# Designing an antibody Fv against a YhbY family RNA-binding protein

Our target was a YhbY family RNA-binding protein from Thermoplasmata.

Target sequence: MNKKTIKNIKGRAQPLEPSIHIGKEGITENIVAEVSKQLKKHKIVKVRLLQNMEMDRREAGVRLAEAADAIMIEVRGRTVVLAKK

Starting Fv: VH: QVQLVQSGGEVKKPGASVKVSCKASGYLYFLPSASWVRQAPGQGLEWMGWISLVFNNIKYAQKVQGRVSMTIDTHTSTANMELRSLRSDDTAVYYCAKMKPGGGKGITIYSIDVWGQGTTVTVSS VL: DVVMTQSPLSLPVTLGQPASISCRSSQSLVDSEGDNGLSWFQQRPGQSPRRLIYKASNRSSGVPDRFSGSGSGTDFTLKISRVEAEDVGVYYCMQNLEPPLTFGGGTKVEIK

Modelled complex:
């Protein structure tokens, strides 16, 4: 994916509210399934990492992207933006 | 764009151990998963196992089960494979490879994408 | 374990002519989404393998369009429409429907 496409997706993602929240249980199969479902429907998903989630936010982003076979667009604060491949 | 660079070749005696490292570049942060494949001289490709940091999904081929350990260091983006109790028939080129999840059930089925350059391990007395 | 059988084992070809390599699996490679868990790899002399085709028919980035993959279920084919000197090497199919990942025995392509 090129820089122009990534910038475009970031712009489209900016106004979105996080649709998936990850808390103390971390990344579960149910969360990965929901991420995949939203990527199929909307091509972009914004995920919120709650404060009680102990995993490093960048590691969480990498693991989510790998699990959902998605592109990690950005990790900003405690928000991860993923796009469908 | 993703590149996997492996550690140098090694000569070992039977009974010793070897550790092959595989450093990934071209990732935004770090390599999340790796597969290991070996190729004995003049032979085909033999899958040894994989490790994925997603749910700690680690699988080893039956032939090396109990003698192999696979890890990923997220700070250095390096996959490591250790093979213990070496035998002469472990002489091979060892490859690391980038994995990606398969279809259908998500994270439990993997394929191989990008390969490292290979590491020759020679086991001789 | 899923057994992968390639034919031919050796494939001498004339430059500029087509080449075809067959791969058969001991069970269907169709996954729950309808995709085939079948990849093709090229290993040039002295080099590591390189992925050519994934999901039976999708060409990897940077792979010339003279390479094509086809087939579904248990029977798969890799075709090279016009063989070039750089295509010399051993070609492997691999299934990723289920572990252990298994490879075909390889097809050695050489210029006659």
């Amino acid at each position: 994916m090129n820089k122009k496409t990534i910038k475009n997706i970031k712009g489209r993602a900016q106004p979105l509210e996080p649709s998936i929240h990850i808390g103390k249980e971390g990344i579960t199969e149910n969360i990965v399934a929901e991420v995949s479902k939203q990527l199929k429907k909307h091509k972009i998903v914004k995920v919120r990492l709650l404060q009680n989630m102990e995993m490093d936010r960048r590691e969480a982003g990498v693991r989510l992207a790998e699990a959902a076979d998605a592109i990690m667009i950005e990790v900003r604060g405690r928000t991860v933006v993923l796009a469908k491949k | 764009q993703v590149q996997l660079v492996q550690s140098g070749g090694e000569v070992k005696k039977p009974g010793a151990s070897v550790k092959v490292s595989c450093k990934a570049s071209g990732y935004l942060y770090f390599l999340p998963s790796a597969s290991w494949v070996r190729q004995a001289p003049g032979q085909g490709l033999e899958w040894m196992g994989w490790i994925s940091l997603v749910f700690n999904n680690i699988k080893y081929a039956q032939k090396v089960q109990g003698r192999v350990s696979m890890t990923i260091d997220t700070h250095t983006s390096t996959a490591n494979m250790e093979l213990r109790s070496l035998r002469s028939d472990d002489t091979a080129v060892y490859y690391c490879a980038k994995m990606k999840p398969g279809g259908g059930k998500g994270i439990t089925i993997y394929s191989i994408d990008v390969w490292g350059q290979g590491t020759t391990v020679t086991v001789s007395s | 374990d899923v057994v992968m059988t390639q034919s031919p084992l050796s494939l001498p070809v004339t430059l500029g002519q087509p080449a075809s390599i067959s791969c058969r699996s001991s069970q269907s490679l169709v996954d729950s989404e309808g995709d085939n868990g079948l990849s093709w790899f090229q290993q040039r002399p002295g080099q590591s393998p390189r992925r050519l085709i994934y999901k039976a028919s999708n060409r990897s980035s940077g792979v010339p369009d003279r390479f094509s993959g086809s087939g579904s279920g248990t029977d798969f084919t890799l075709k090279i429409s016009r063989v070039e000197a750089e295509d010399v090497g051993v070609y492997y199919c691999m299934q990723n429907l289920e572990p252990p990942l298994t490879f075909g025995g390889g097809t050695k392509v050489e210029i006659k």

Every structure and binding change I'll describe was predicted by a computational model, not measured.

## Step 1. H:Y29W, H:F55I and H:Y110F

In this triple variant, predicted recognition was poorer than in the starting design, our first reference, meaning the best design so far. (H: and L: mark the binder's heavy and light chains, each numbered sequentially; unprefixed residues are the target's.)

H:Tyr29 had rested against Arg58, Val62, Met72 and Val75, H:Phe55 against Ile27, Thr28 and Glu29, and H:Tyr110 had grazed Glu66. The variant had no reliable pose, so we couldn't assign blame.

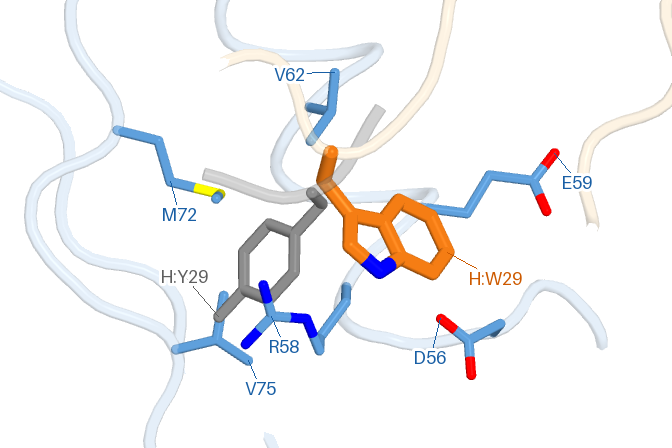
H:Y29W near Arg58, Val62 and Met72, with the old side chain gray, the new one orange and target residues blue. Only one of the repeated predictions is pictured each time, with dashes for its possible hydrogen bonds; only those that persist from model to model count as bonds in the text.

## Step 2. H:F30N, H:P32A and L:D31L

When these substitutions were introduced, predicted binding improved, giving us a new reference.

In CDR-H1, H:Phe30 had lain against Glu59 and Val62. H:Asn30 kept Val62 and hydrogen-bonded to Arg58, a natural partner for an amide oxygen. H:Ala32 kept the proline's contact with Glu66 but not Val62, and L:Leu31 made no lasting contact.

The pose also shifted: H:Tyr29 left the interface, H:Leu28 reached Ile71, and framework H:Thr74 gained a backbone hydrogen bond with Arg58. We couldn't credit any one substitution.

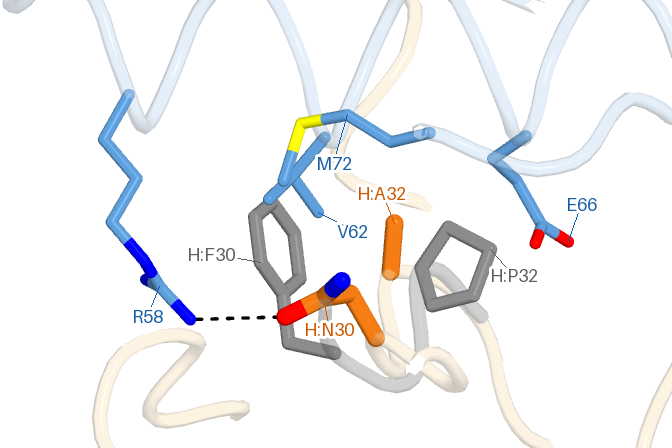
H:F30N and H:P32A near Arg58, Val62 and Glu66, with the old binder laid onto the new pose.

## Step 3. L:L97I

The L:L97I form was predicted to grip the target about as tightly as the reference, which we kept. Neither side chain at this CDR-L3 position made steady contact, which probably explains the indifference.

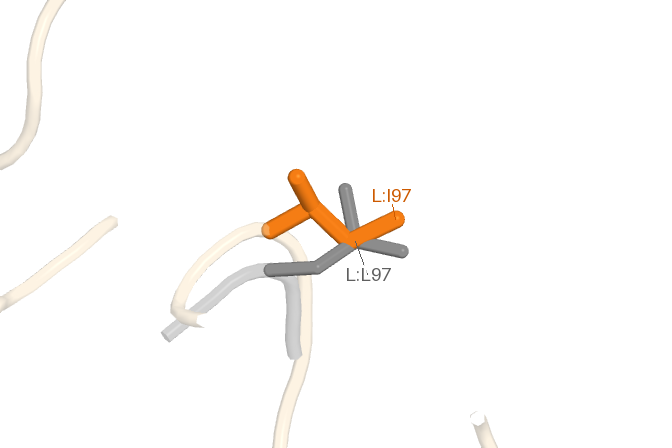
L:L97I, with no target residue close enough to draw.

## Step 4. H:S33H, H:L53E and H:G106N

In this variant, predicted recognition was far poorer, and no dependable pose emerged. H:Ser33 had hydrogen-bonded to Glu66, while H:Leu53 had leaned on Arg63 and shared a backbone hydrogen bond with it. H:Gly106 had no steady partner. Histidine may have been too bulky, and offering Arg63 an opposite charge did not rescue the combination.

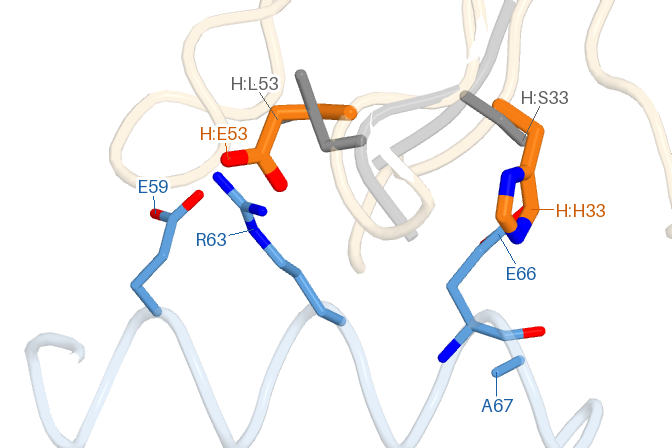
H:S33H and H:L53E near Arg63 and Glu66, with the variant laid onto the earlier pose.

## Step 5. H:L28F, H:Y29F and H:K98E

With these substitutions, predicted binding declined sharply, leaving no trustworthy pose. H:Leu28 had nestled against Ile6 and Ile71, while H:Tyr29 was already disengaged. H:Lys98 sat near the like-charged Lys85, so reversing its charge might look attractive. But a glutamate could have been unwelcome near this site's acidic residues.

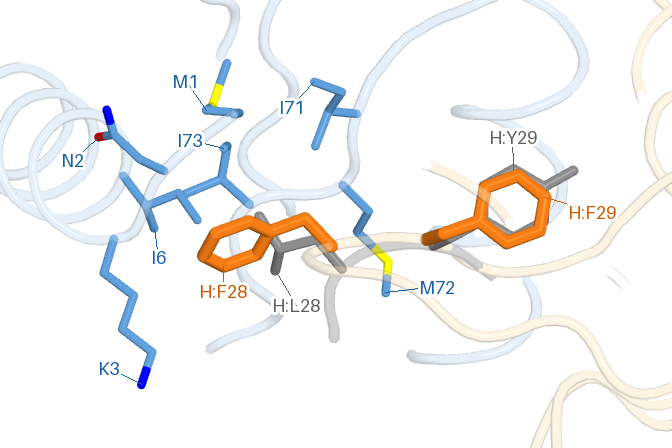
H:L28F and H:Y29F near Ile6, Ile71 and Met72, with the variant laid onto the earlier pose.

## Step 6. H:S33Q, H:F55K and H:K100M

This form was predicted to grip far less tightly and could not be placed reliably. The substitutions removed the serine bonded to Glu66, the ring against Thr28 and Glu29, and the lysine beside Asp69. Notice that position 33 had again grown larger, though again with other changes.

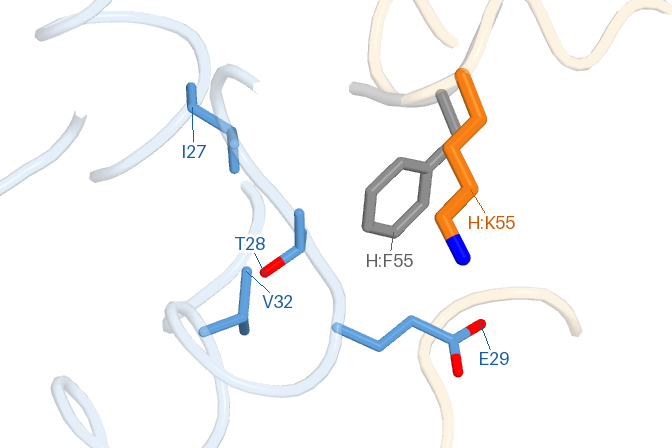
H:F55K near Ile27, Thr28 and Glu29, with the variant laid onto the earlier pose.

## Step 7. H:S52I, H:G103H and H:T108I

In this variant, predicted recognition improved, and it became the reference.

None of the old residues had held a steady contact. Now, in CDR-H3, H:Ile108 settled against Val32 and H:His103 brushed Ser36, while H:Ile52 stayed unengaged. H:Ala32 and H:Ser33 also gained backbone hydrogen bonds with Glu66. Trading threonine's hydroxyl for hydrocarbon beside a valine plausibly helped, but was never tested alone.

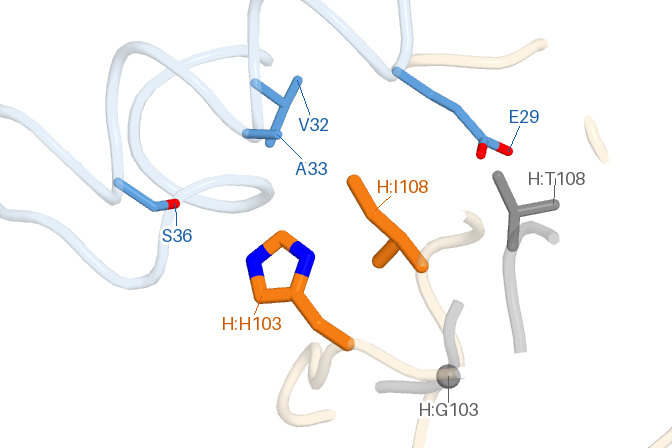
H:T108I and H:G103H near Val32 and Ser36, with the old binder laid onto the new pose.

## Step 8. H:Y27R, H:Y29W and H:A32S

When these entered the reference, predicted binding fell steeply, and the pose became uncertain. H:Tyr27 had covered Ile6, a nonpolar surface that probably suits a ring better than a charge. H:Ala32 had fitted against Arg63 and Glu66. H:Tyr29 had no steady contact, though tryptophan might have disturbed its loop.

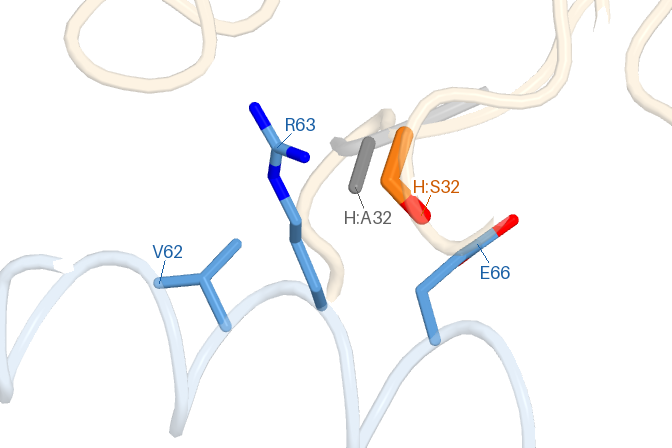
H:A32S near Val62, Arg63 and Glu66.

## Step 9. H:Y27H, H:L53F and H:I108S

This form was predicted to hold the target much more weakly, with no credible pose. Residues touching Ile6 and Val32 became smaller and more polar, while the leucine against Arg63 became bulkier. Lost hydrophobic contact was one possible cause, crowding another.

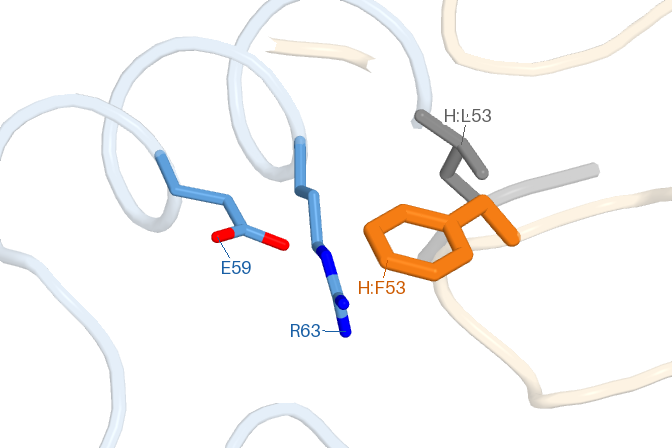
H:L53F near Glu59 and Arg63.

## Step 10. H:V54I

In the H:V54I variant, predicted recognition was far poorer. Here we could pin the result on one substitution. H:Val54, in CDR-H2, had sat among Ile27, Arg63 and Ala67, and adding just a methylene left no reliable pose. That suggested very little spare room.

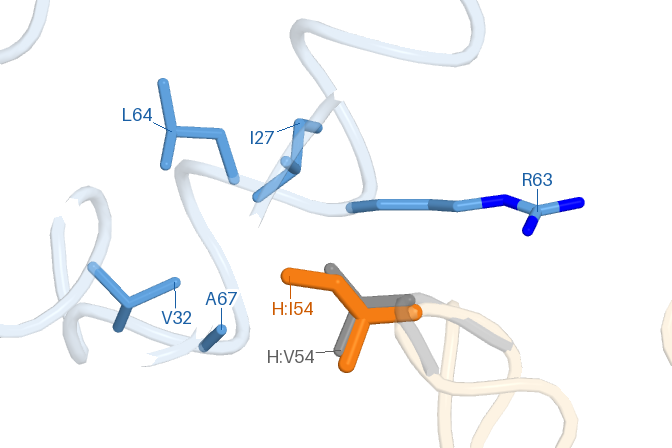
H:V54I near Ile27, Arg63 and Ala67.

## Step 11. H:Y29F, H:L53P and H:P101R

With these substitutions, predicted binding dropped heavily, and the pose was unresolved. Proline at 53 constrained a backbone that had hydrogen-bonded to Arg63. Arginine replaced the compact H:Pro101, which had lain against Ala67 and Asp69. Either could have distorted a contact loop, and we couldn't clear the change at the disengaged H:Tyr29.

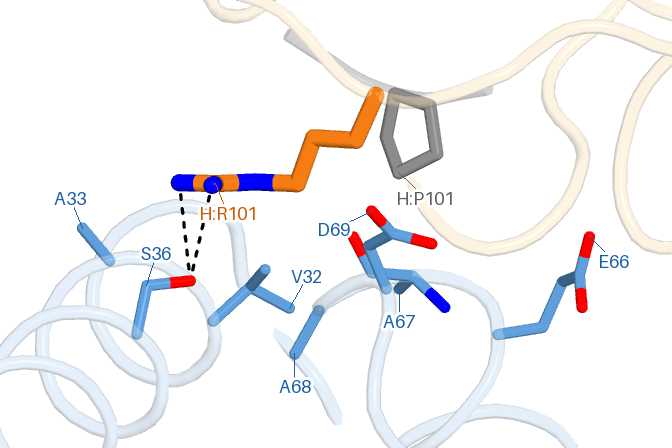
H:P101R near Glu66, Ala67 and Asp69.

## Step 12. H:L28F, H:K100R and H:S111D

This form was predicted to grip less tightly. H:Leu28 had touched Met1, Ile6 and Ile71; phenylalanine kept only Ile6, which neighboring H:Tyr27 lost. H:Arg100 preserved the lysine's salt bridge with Asp69, and position 111 remained out of contact. The visible losses pointed toward a poorly fitting ring at 28, without proving it.

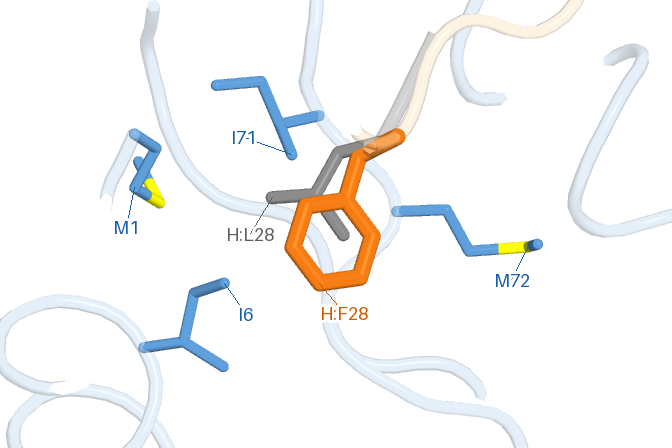
H:L28F near Met1, Ile6 and Ile71.

## Step 13. H:L31P, H:P101D and H:I108L

In this variant, predicted recognition was much poorer, with no convincing pose. H:Leu31 had only skimmed Glu66, but proline could have bent its loop. Aspartate replaced H:Pro101 beside Asp69, inviting repulsion, and leucine reshaped the side chain that had met Val32. We couldn't separate these effects.

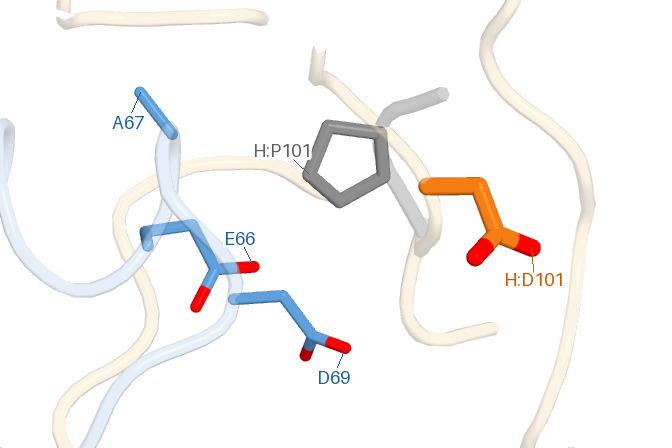
H:P101D near Glu66, Ala67 and Asp69.

## Step 14. H:V54W

When H:V54W was introduced, predicted binding declined sharply. Tryptophan kept Arg63 and Ala67 and reached Glu66, but gave up Ile27, while H:Phe55 lost Val32. Those exchanges hardly explained so large a drop. Together with H:V54I, though, the result suggested that this position resisted extra bulk.

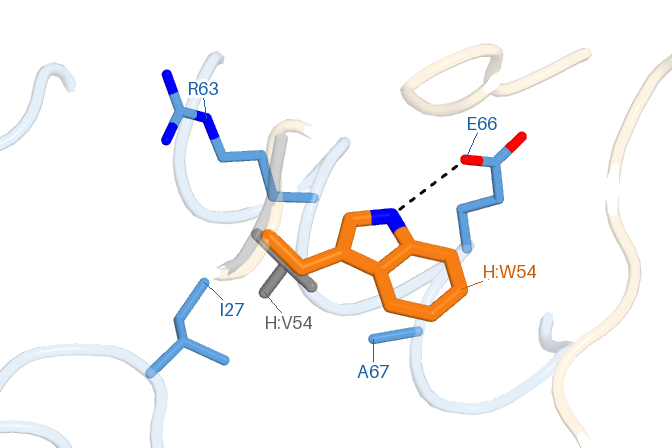
H:V54W near Ile27, Arg63, Glu66 and Ala67.

## Step 15. H:Y110W

The H:Y110W form was predicted to grip more tightly and became the reference. Tyrosine had only grazed Ala67, whereas tryptophan lay against both Glu66 and Ala67, its larger ring apparently closing a gap between CDR-H3 and the target helix.

Elsewhere, H:Asn56 gained a hydrogen bond to Arg63, and H:Phe55 took over Ile27 from H:Val54. H:Ala32 lost Arg63 and its backbone bond with Glu66.

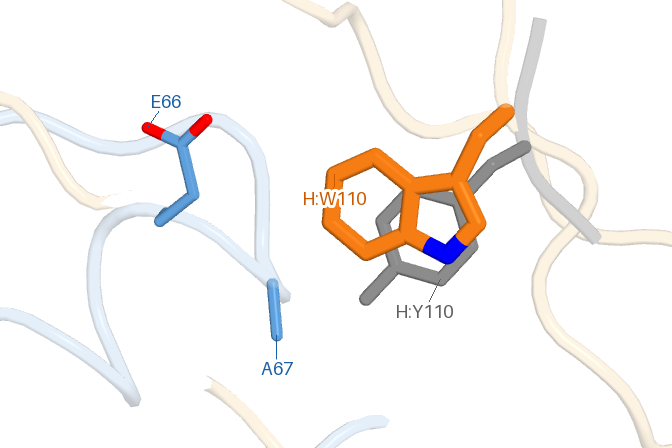
H:Y110W near Glu66 and Ala67.

## Step 16. H:L28I, H:G106S and H:W110Y

In this variant, predicted recognition was poorer, so the reference stood. H:Ile28 lost the leucine's hold on Ile6, H:Ser106 lost the glycine's faint touch on Glu29, and the restored tyrosine only skimmed Ala67. H:Asn30 also lost its bond to Arg58. Undoing the tryptophan probably contributed, since we had seen its effect alone.

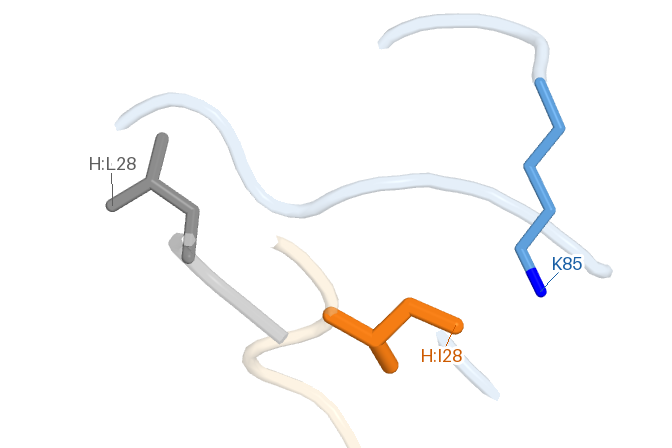
H:L28I with Lys85, the old binder laid onto the new pose.

## What the predictions favored

The best design came from step 15 and was predicted to bind far better than the start. It carried H:F30N, H:P32A, H:S52I, H:G103H, H:T108I, H:Y110W and L:D31L.

Final Fv: VH: QVQLVQSGGEVKKPGASVKVSCKASGYLYNLASASWVRQAPGQGLEWMGWIILVFNNIKYAQKVQGRVSMTIDTHTSTANMELRSLRSDDTAVYYCAKMKPGHGKGIIIWSIDVWGQGTTVTVSS VL: DVVMTQSPLSLPVTLGQPASISCRSSQSLVLSEGDNGLSWFQQRPGQSPRRLIYKASNRSSGVPDRFSGSGSGTDFTLKISRVEAEDVGVYYCMQNLEPPLTFGGGTKVEIK

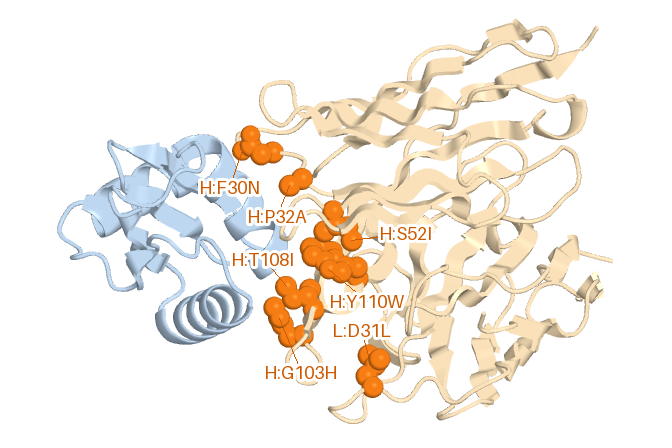
The final complex, with the target pale blue, the binder pale orange and side chains changed from the start as orange spheres.

So what did this target want? The heavy chain carried the modelled interface, centered on the helical stretch from Arg58 to Ala67. The predictions favored polar partners along it: H:Asn30 for Arg58, H:Thr74 for Glu59, H:Asn56 for Arg63 and H:Ser33 for Glu66. Positive side chains met the acids, with H:Lys98 bridging to Glu66 and H:Lys100 to Asp69.

They also favored fitted nonpolar surfaces: H:Tyr27 and H:Leu28 on Ile6, H:Ala32 on Val62, H:Leu53 along Arg63, H:Phe55 on Ile27 through Glu29, and H:Ile108 on Val32.

The clearest lessons came from single substitutions around Ala67, where the predictions favored a large tryptophan at H:110 but nothing bigger than valine at H:54. More tentatively, since these changes came in groups, they argued against enlarging H:Ser33, replacing H:Tyr27, H:Leu28, H:Leu53 or H:Pro101, and bringing negative charge near Glu66 and Asp69.